Client: What is the target?

Consultant: It is a protein from Eubacteriales containing the C-terminal domain of the sporulation initiation factor Spo0A.

Client: Here is its sequence: MEKSERIIRTIIGAEKANTHALALSVEVMADLLFRQKIPMDDIYVGSDVYPVVAKRSGKSLTAATRQIERTANLCLDALHSPLAKQYIGRTISARPTPRMLIIYLAFYVHFDKPFFEVIQEHPSLLF

And here is the starting 64-residue minibinder: MSKSELAKLFAIFQKIKAILKKEMKEYYKSNGGNDHSATIKALLKAWEIALDEEMEVISKLRNQ

Here is the predicted structure of the unmutated complex.
Amino acid sequence: MEKSERIIRTIIGAEKANTHALALSVEVMADLLFRQKIPMDDIYVGSDVYPVVAKRSGKSLTAATRQIERTANLCLDALHSPLAKQYIGRTISARPTPRMLIIYLAFYVHFDKPFFEVIQEHPSLLF
Amino acid sequence: MSKSELAKLFAIFQKIKAILKKEMKEYYKSNGGNDHSATIKALLKAWEIALDEEMEVISKLRNQ
Repeated sequence: MEKSERIIRTIIGAEKANTHALALSVEVMADLLFRQKIPMDDIYVGSDVYPVVAKRSGKSLTAATRQIERTANLCLDALHSPLAKQYIGRTISARPTPRMLIIYLAFYVHFDKPFFEVIQEHPSLLF
Repeated sequence: MSKSELAKLFAIFQKIKAILKKEMKEYYKSNGGNDHSATIKALLKAWEIALDEEMEVISKLRNQ
């Protein structure tokens, strides 16, 4: 949790950014992917991630969803090269969805390596 | 492009990604668990392209 918040603040470049909801999303995603070993294509953030974050943060699903995606978009706005290379593993050609950003950050938090480096080294993580 | 057409296109890229994953998995199993083969690397590259196309479609849907 502390690591996820620190990474998000570093990307956004703001000490006062409200990072908690997105950081919880990243931790929930990492648990689904790496502890529970659910394939990424079988994870639906609207049913598998955001409701858990809403419950843990004492917010409605609507409020949690809005906060998570607002903070995710702040990250995406800040993820220009070279920052995208550092945290995602390549320059961004198509803007990631909030779901894909949460997955990229979950990989980075878990492996200390960006998503696209990890899948080149271990393609079997995708199947 | 209409919202309905974009939704169909999204579903197509989801299916392409699923097929590519299945092909990588089957090839990996058939070839002694080698995930560094040229075939796996080529299929992974195709998967990355499909992922980008899917994200582009979602971006267009959000802008409607």

What is the site like?

Consultant: The binder's two helices and connecting loop face a hydrophobic stretch of the target that includes Met40, Met100, Phe116, Ile119, Pro123, Leu126 and Phe127. The target's charged Asp41, Asp42 and Arg90 lie alongside. All structures and binding effects here are computed predictions, not experimental findings.

Client: Each mutant alters the parent, the best binder so far. Say whether glutamate 56 to glycine with arginine 62 to tyrosine raises binding.

Consultant: It doesn't; predicted binding is flat. Both positions are on the second helix. Residue 56 only grazes the target's Ala94 either way, and Tyr62 loses arginine's faint contact with the target's Thr97 and Pro98. Neither original side chain seems to contribute much.

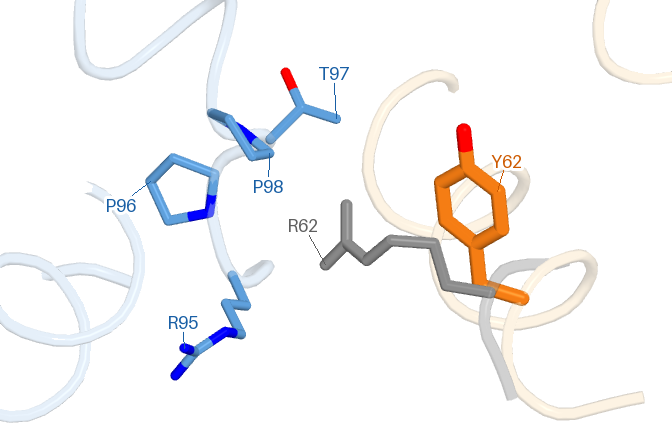
Arginine 62 to tyrosine near target Thr97 and Pro98, with the old side chain gray, the new one orange and target residues blue. Dashes in these pictures mark polar contacts in a single prediction; the text goes by what most predictions agree on, which may be fewer bonds.

Client: What are methionine 24 to arginine and glutamate 56 to tyrosine likely to do to binding?

Consultant: Likely diminish it sharply. Arg24, on the first helix, still lies against the target's Phe127, and Tyr56 scarcely reaches the target. The binder's Lys25 loses Phe127, and its Glu48 loses a salt bridge to target Arg90. A charge may suit that aromatic patch poorly, though either substitution could be responsible.

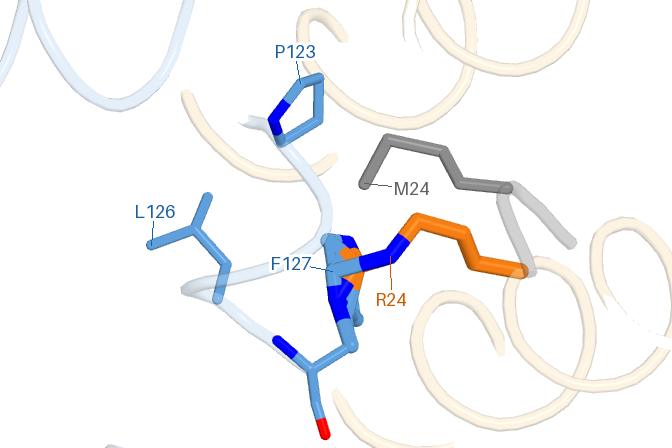
Methionine 24 to arginine beside target Pro123, Leu126 and Phe127.

Client: If the binder carried aspartate 52 to glycine, would its binding get stronger?

Consultant: No, it is predicted to weaken. Asp52, on the second helix, makes a salt bridge with the target's Arg90 and a hydrogen bond with its Ser93. Glycine makes neither, and other contacts rearrange. Removing the side chain altogether may also loosen the helix.

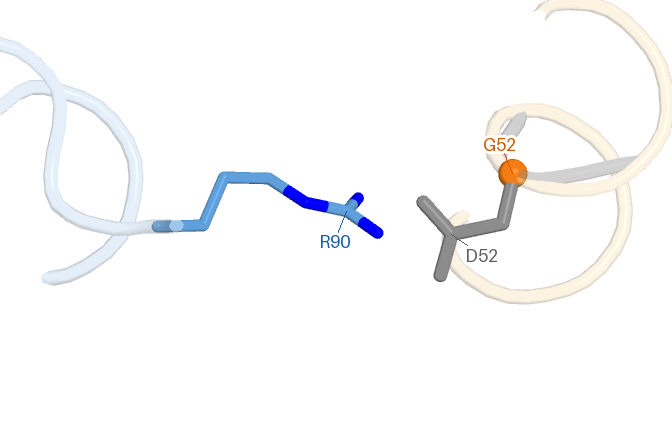
Aspartate 52 to glycine near target Arg90, with the old binder laid onto the new pose.

Client: Say whether lysine 25 to threonine with leucine 51 to valine raises binding.

Consultant: It doesn't; predicted binding falls steeply. In the parent, Lys25 on the first helix rests on target Phe127, and Leu51 on the second meets target Met100. The mutant cannot be placed reliably, so its contacts are unknown. Both replacements are shorter and beta-branched, which could cost reach and helix stability.

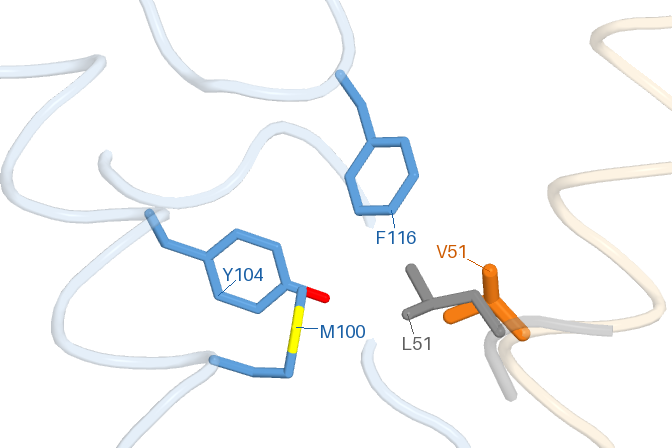
Leucine 51 to valine near target Met100, Tyr104 and Phe116.

Client: What are aspartate 35 to threonine and tryptophan 47 to lysine likely to do?

Consultant: Likely diminish binding a great deal. In the loop, Thr35 keeps the target's Pro123 but loses the hydrogen bond to its Ser124. On the second helix, Trp47 covers target Met40, Phe115 and Leu126, whereas lysine forms a salt bridge with target Asp41. That seems a poor exchange for a large ring, though the pair confounds the cause.

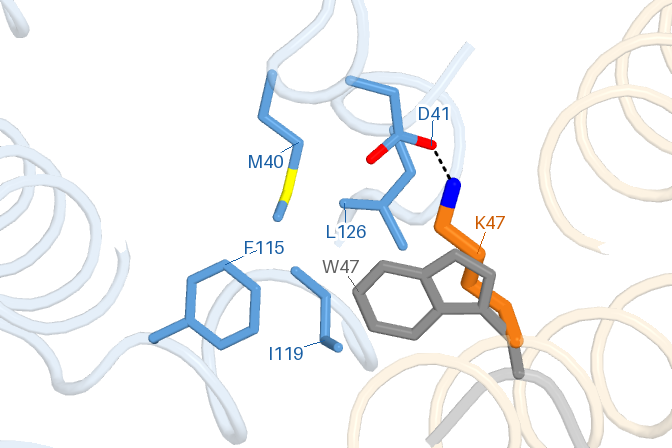
Tryptophan 47 to lysine among target Met40, Asp41, Phe115 and Leu126.

Client: If the binder carried leucine 51 to phenylalanine, would it bind more strongly?

Consultant: Yes, it is predicted to, and this becomes the parent. Leucine contacts only the target's Met100, while phenylalanine also reaches its Met40 and Phe116. The larger ring probably fills this hydrophobic hollow better, outweighing a few lost neighboring contacts.

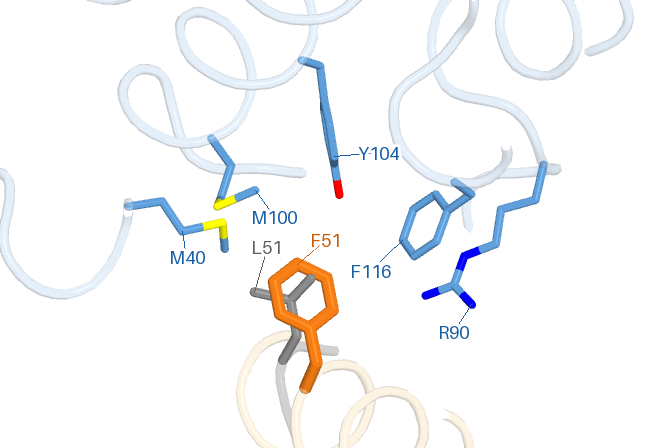
Leucine 51 to phenylalanine among target Met40, Met100, Tyr104 and Phe116.

Client: Say whether lysine 21 to methionine with glutamate 48 to aspartate raises binding.

Consultant: It doesn't; it lowers the predicted binding. Met21, on the first helix, trades a salt bridge with target Asp41 for packing against Asp41, Leu126 and Phe127. The shorter Asp48, on the second, keeps the bridge to target Arg90 but loses a hydrogen bond to Gln120. Their effects can't be separated.

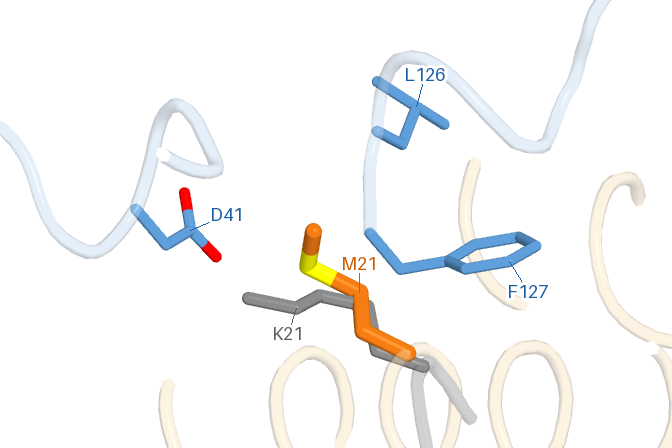
Lysine 21 to methionine beside target Asp41, Leu126 and Phe127.

Client: What are phenylalanine 51 to alanine and glutamate 56 to threonine likely to do?

Consultant: Likely diminish binding severely. Alanine gives up the target's Met40, Met100 and Phe116, and threonine lets go of its Ala94. The emptied hollow is the likelier cause, given what phenylalanine achieves alone.

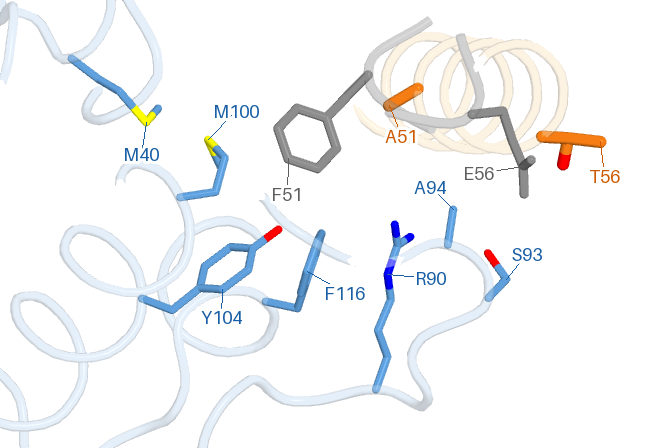
Phenylalanine 51 to alanine and glutamate 56 to threonine near target Met40, Ala94, Met100 and Phe116.

Client: With lysine 25 to phenylalanine and methionine 55 to isoleucine, would binding get stronger?

Consultant: No, it is expected to weaken. Phe25 meets target Phe127, as lysine does. On the second helix, Ile55 contacts target Ala94 in place of Met100. Methionine's long, flexible chain may reach the hydrophobic patch better, but neither substitution is isolated.

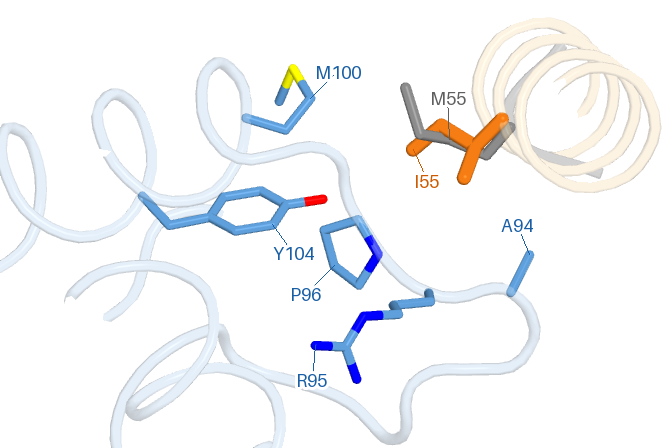
Methionine 55 to isoleucine near target Ala94, Pro96 and Met100.

Client: Say whether tryptophan 47 to lysine alone raises binding.

Consultant: It doesn't; predicted binding drops drastically. The parent's Trp47 lies on target Met40 and Leu126, and the mutant finds no dependable placement. This time lysine alone is responsible, suggesting that a flexible, charged chain cannot replace a ring there.

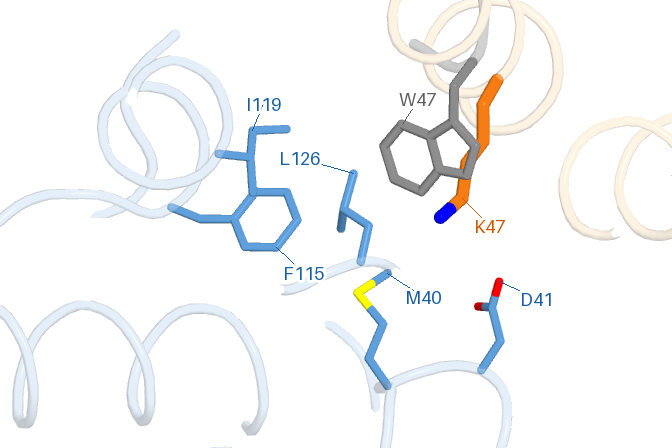
Tryptophan 47 to lysine near target Met40, Asp41 and Leu126, with the mutant laid onto the parent's pose.

Client: What are lysine 21 to arginine and glutamate 48 to isoleucine likely to do?

Consultant: Likely enhance binding, so both join the parent. Where lysine bridges to target Asp41, Arg21 lies against it, bridges to Asp42 and hydrogen-bonds to the backbone of Leu126. Ile48 gives up polar links to target Arg90 and Gln120 and packs against Ile119, plausibly extending the hydrophobic contact. Either could supply the gain.

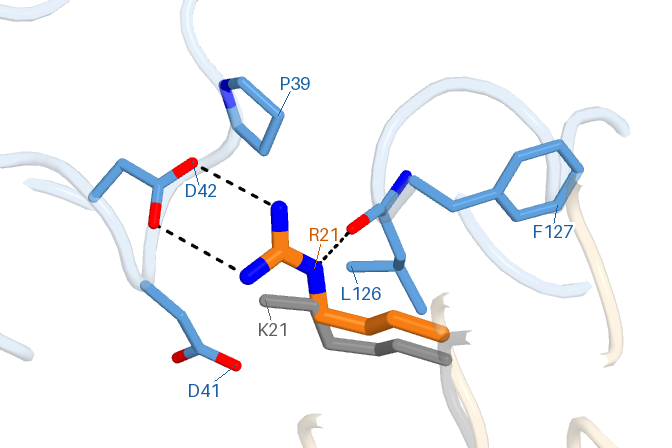
Lysine 21 to arginine beside target Asp41, Asp42 and Leu126.

Client: If the binder carried methionine 24 to tryptophan, would binding get stronger?

Consultant: No, the prediction is weaker binding. Tryptophan keeps target Phe127 and adds Ser124, but the binder's Lys25 loses Phe127 and its Arg21 loses the backbone hydrogen bond. The bulky ring probably crowds its neighbors.

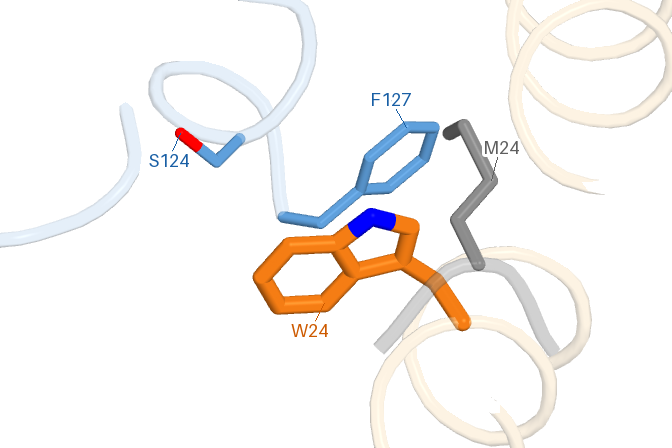
Methionine 24 to tryptophan beside target Ser124 and Phe127.

Client: Say whether arginine 62 to threonine raises binding.

Consultant: It doesn't; computed binding is flat. Arginine only brushes the target's Pro96, Thr97 and Pro98, and threonine makes no lasting contact. This end of the helix appears peripheral.

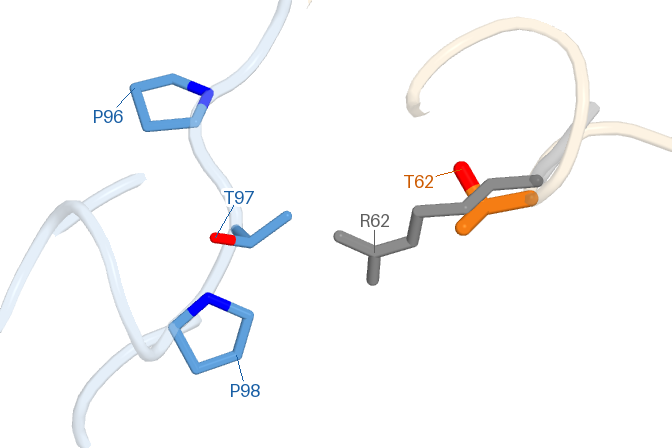
Arginine 62 to threonine near target Pro96, Thr97 and Pro98.

Client: What are arginine 21 to histidine and glutamate 56 to aspartate likely to do?

Consultant: Likely diminish binding greatly. His21 rests on target Phe127, without arginine's links to Asp41, Asp42 and Leu126. The shorter Asp56 retains only a glancing contact with target Ala94. These losses don't establish which substitution matters, or why the fall is so large.

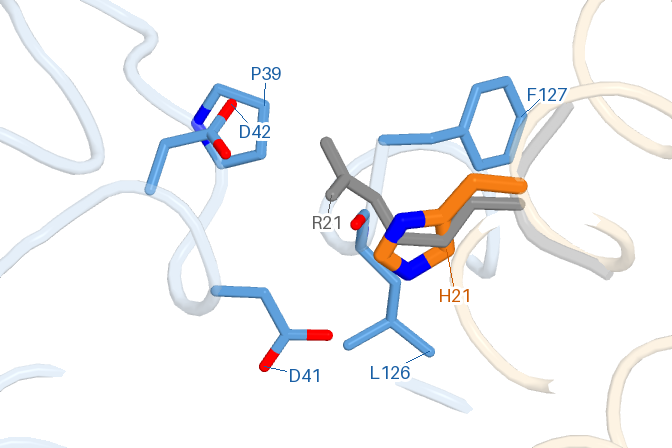
Arginine 21 to histidine near target Asp41, Asp42, Leu126 and Phe127.

Client: With aspartate 35 to asparagine and aspartate 52 to isoleucine, would binding get stronger?

Consultant: No, it is predicted to stay about the same. Asn35 keeps aspartate's contacts and adds the target's His122 and a hydrogen bond to its Ser124 backbone. Ile52 packs against target Arg90 instead of forming a salt bridge. The effects may cancel, or position 52 may need a side chain more than a charge.

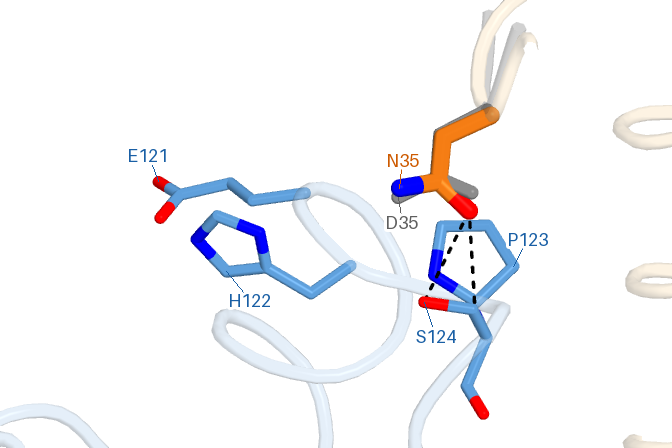
Aspartate 35 to asparagine beside target His122, Pro123 and Ser124.

Client: Say whether arginine 21 to serine with histidine 36 to lysine raises binding.

Consultant: It doesn't; modelled binding is flat. Ser21 loses arginine's polar links and just skims target Leu126 and Phe127. In the loop, His36 leans on target Glu121, whereas Lys36 hydrogen-bonds to its backbone. That bond may compensate, or arginine may matter less than its contacts suggest.

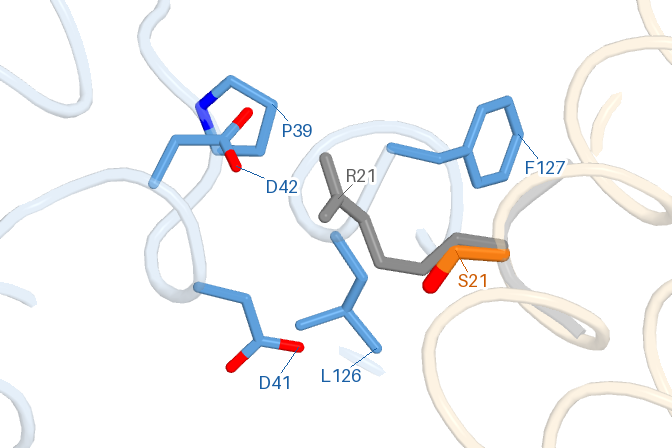
Arginine 21 to serine near target Asp42, Leu126 and Phe127.

Client: What are histidine 36 to glutamine and tryptophan 47 to tyrosine likely to do?

Consultant: Likely enhance binding, and both are carried forward. Gln36 replaces packing on target Glu121 with a hydrogen bond to its backbone. Tyr47 keeps target Met40 and Leu126 and adds a hydrogen bond to Asp41. A ring with a hydroxyl seems well matched to a hydrophobic patch with an acidic rim, though the credit belongs to the pair.

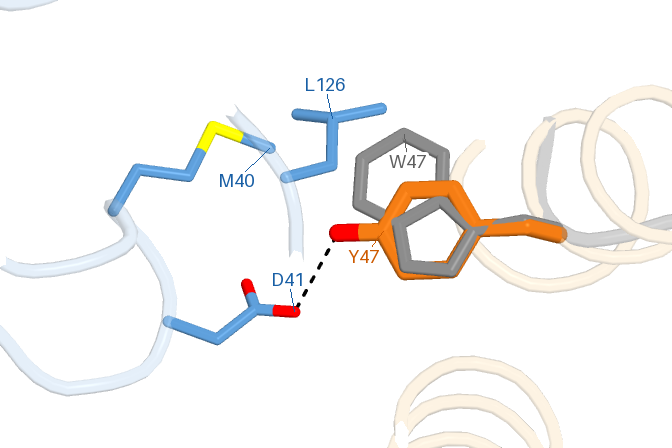
Tryptophan 47 to tyrosine beside target Met40, Asp41 and Leu126.

Client: With lysine 25 to valine and glutamine 36 to glutamate, would binding get stronger?

Consultant: No, it is expected to weaken. Val25 still meets target Phe127, although the binder's Arg21 no longer does. Glu36 loses the backbone hydrogen bond to target Glu121. Glutamate lacks glutamine's side-chain donor and may be repelled by that acid, but valine could also contribute.

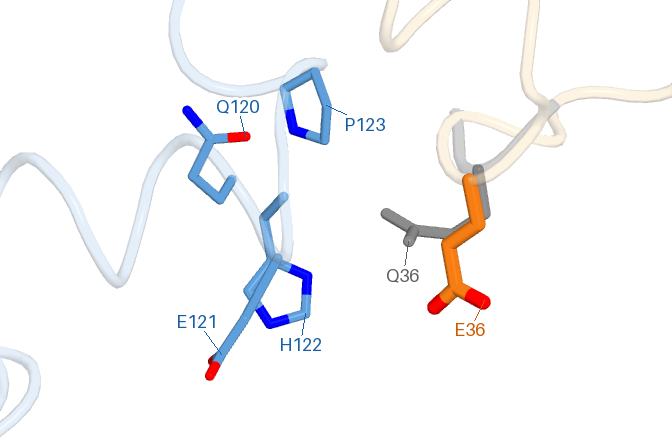
Glutamine 36 to glutamate near target Gln120, Glu121 and His122.

Client: Say whether arginine 21 to valine raises binding.

Consultant: It doesn't; predicted binding is flat, so arginine stays. Valine keeps only target Phe127, dropping Asp41, Asp42 and Leu126. Arginine's polar links therefore look dispensable here, which hints that Ile48 supplies the earlier gain.

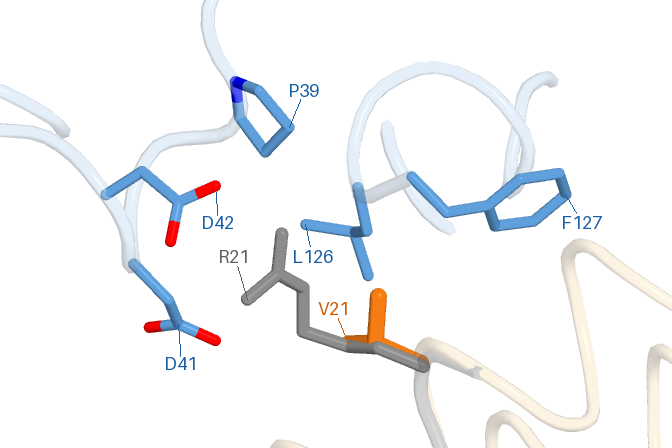
Arginine 21 to valine near target Asp41, Asp42, Leu126 and Phe127.

Client: Which design is best overall?

Consultant: The one combining lysine 21 to arginine, histidine 36 to glutamine, tryptophan 47 to tyrosine, glutamate 48 to isoleucine and leucine 51 to phenylalanine. It is predicted to bind far better than the start, with a confidently modelled interface.

Its sequence is: MSKSELAKLFAIFQKIKAILRKEMKEYYKSNGGNDQSATIKALLKAYIIAFDEEMEVISKLRNQ

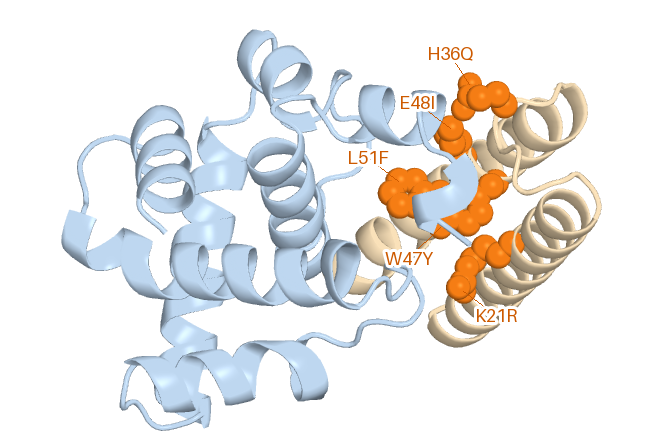
The whole final complex, with the target pale blue, the binder pale orange and side chains that differ from the start as orange spheres.

Client: So what does this target want from a binder?

Consultant: The predictions favor a hydrophobic face on the second helix. Phe51 against target Met40 and Met100 is the clearest single gain. Position 47 suits an aromatic ring over target Met40 and Leu126, with tyrosine also reaching Asp41. The binder's Leu44 and Ile48 cover target Ile119, and its Met55 meets Met100.

On the first helix, they favor keeping Met24, Lys25 and Tyr28 around target Phe127. In the loop, they favor hydrogen-bonding side chains: aspartate or asparagine at 35 for target Ser124, and glutamine at 36 for the Glu121 backbone. Position 62 looks tolerant, and 21 accepts valine despite the lost salt bridge.

They disfavor lysine at 47, glycine at 52 and tryptophan at 24. Small side chains at 51, arginine at 24, histidine at 21 and glutamate at 36 also look risky, although those appear only in paired substitutions.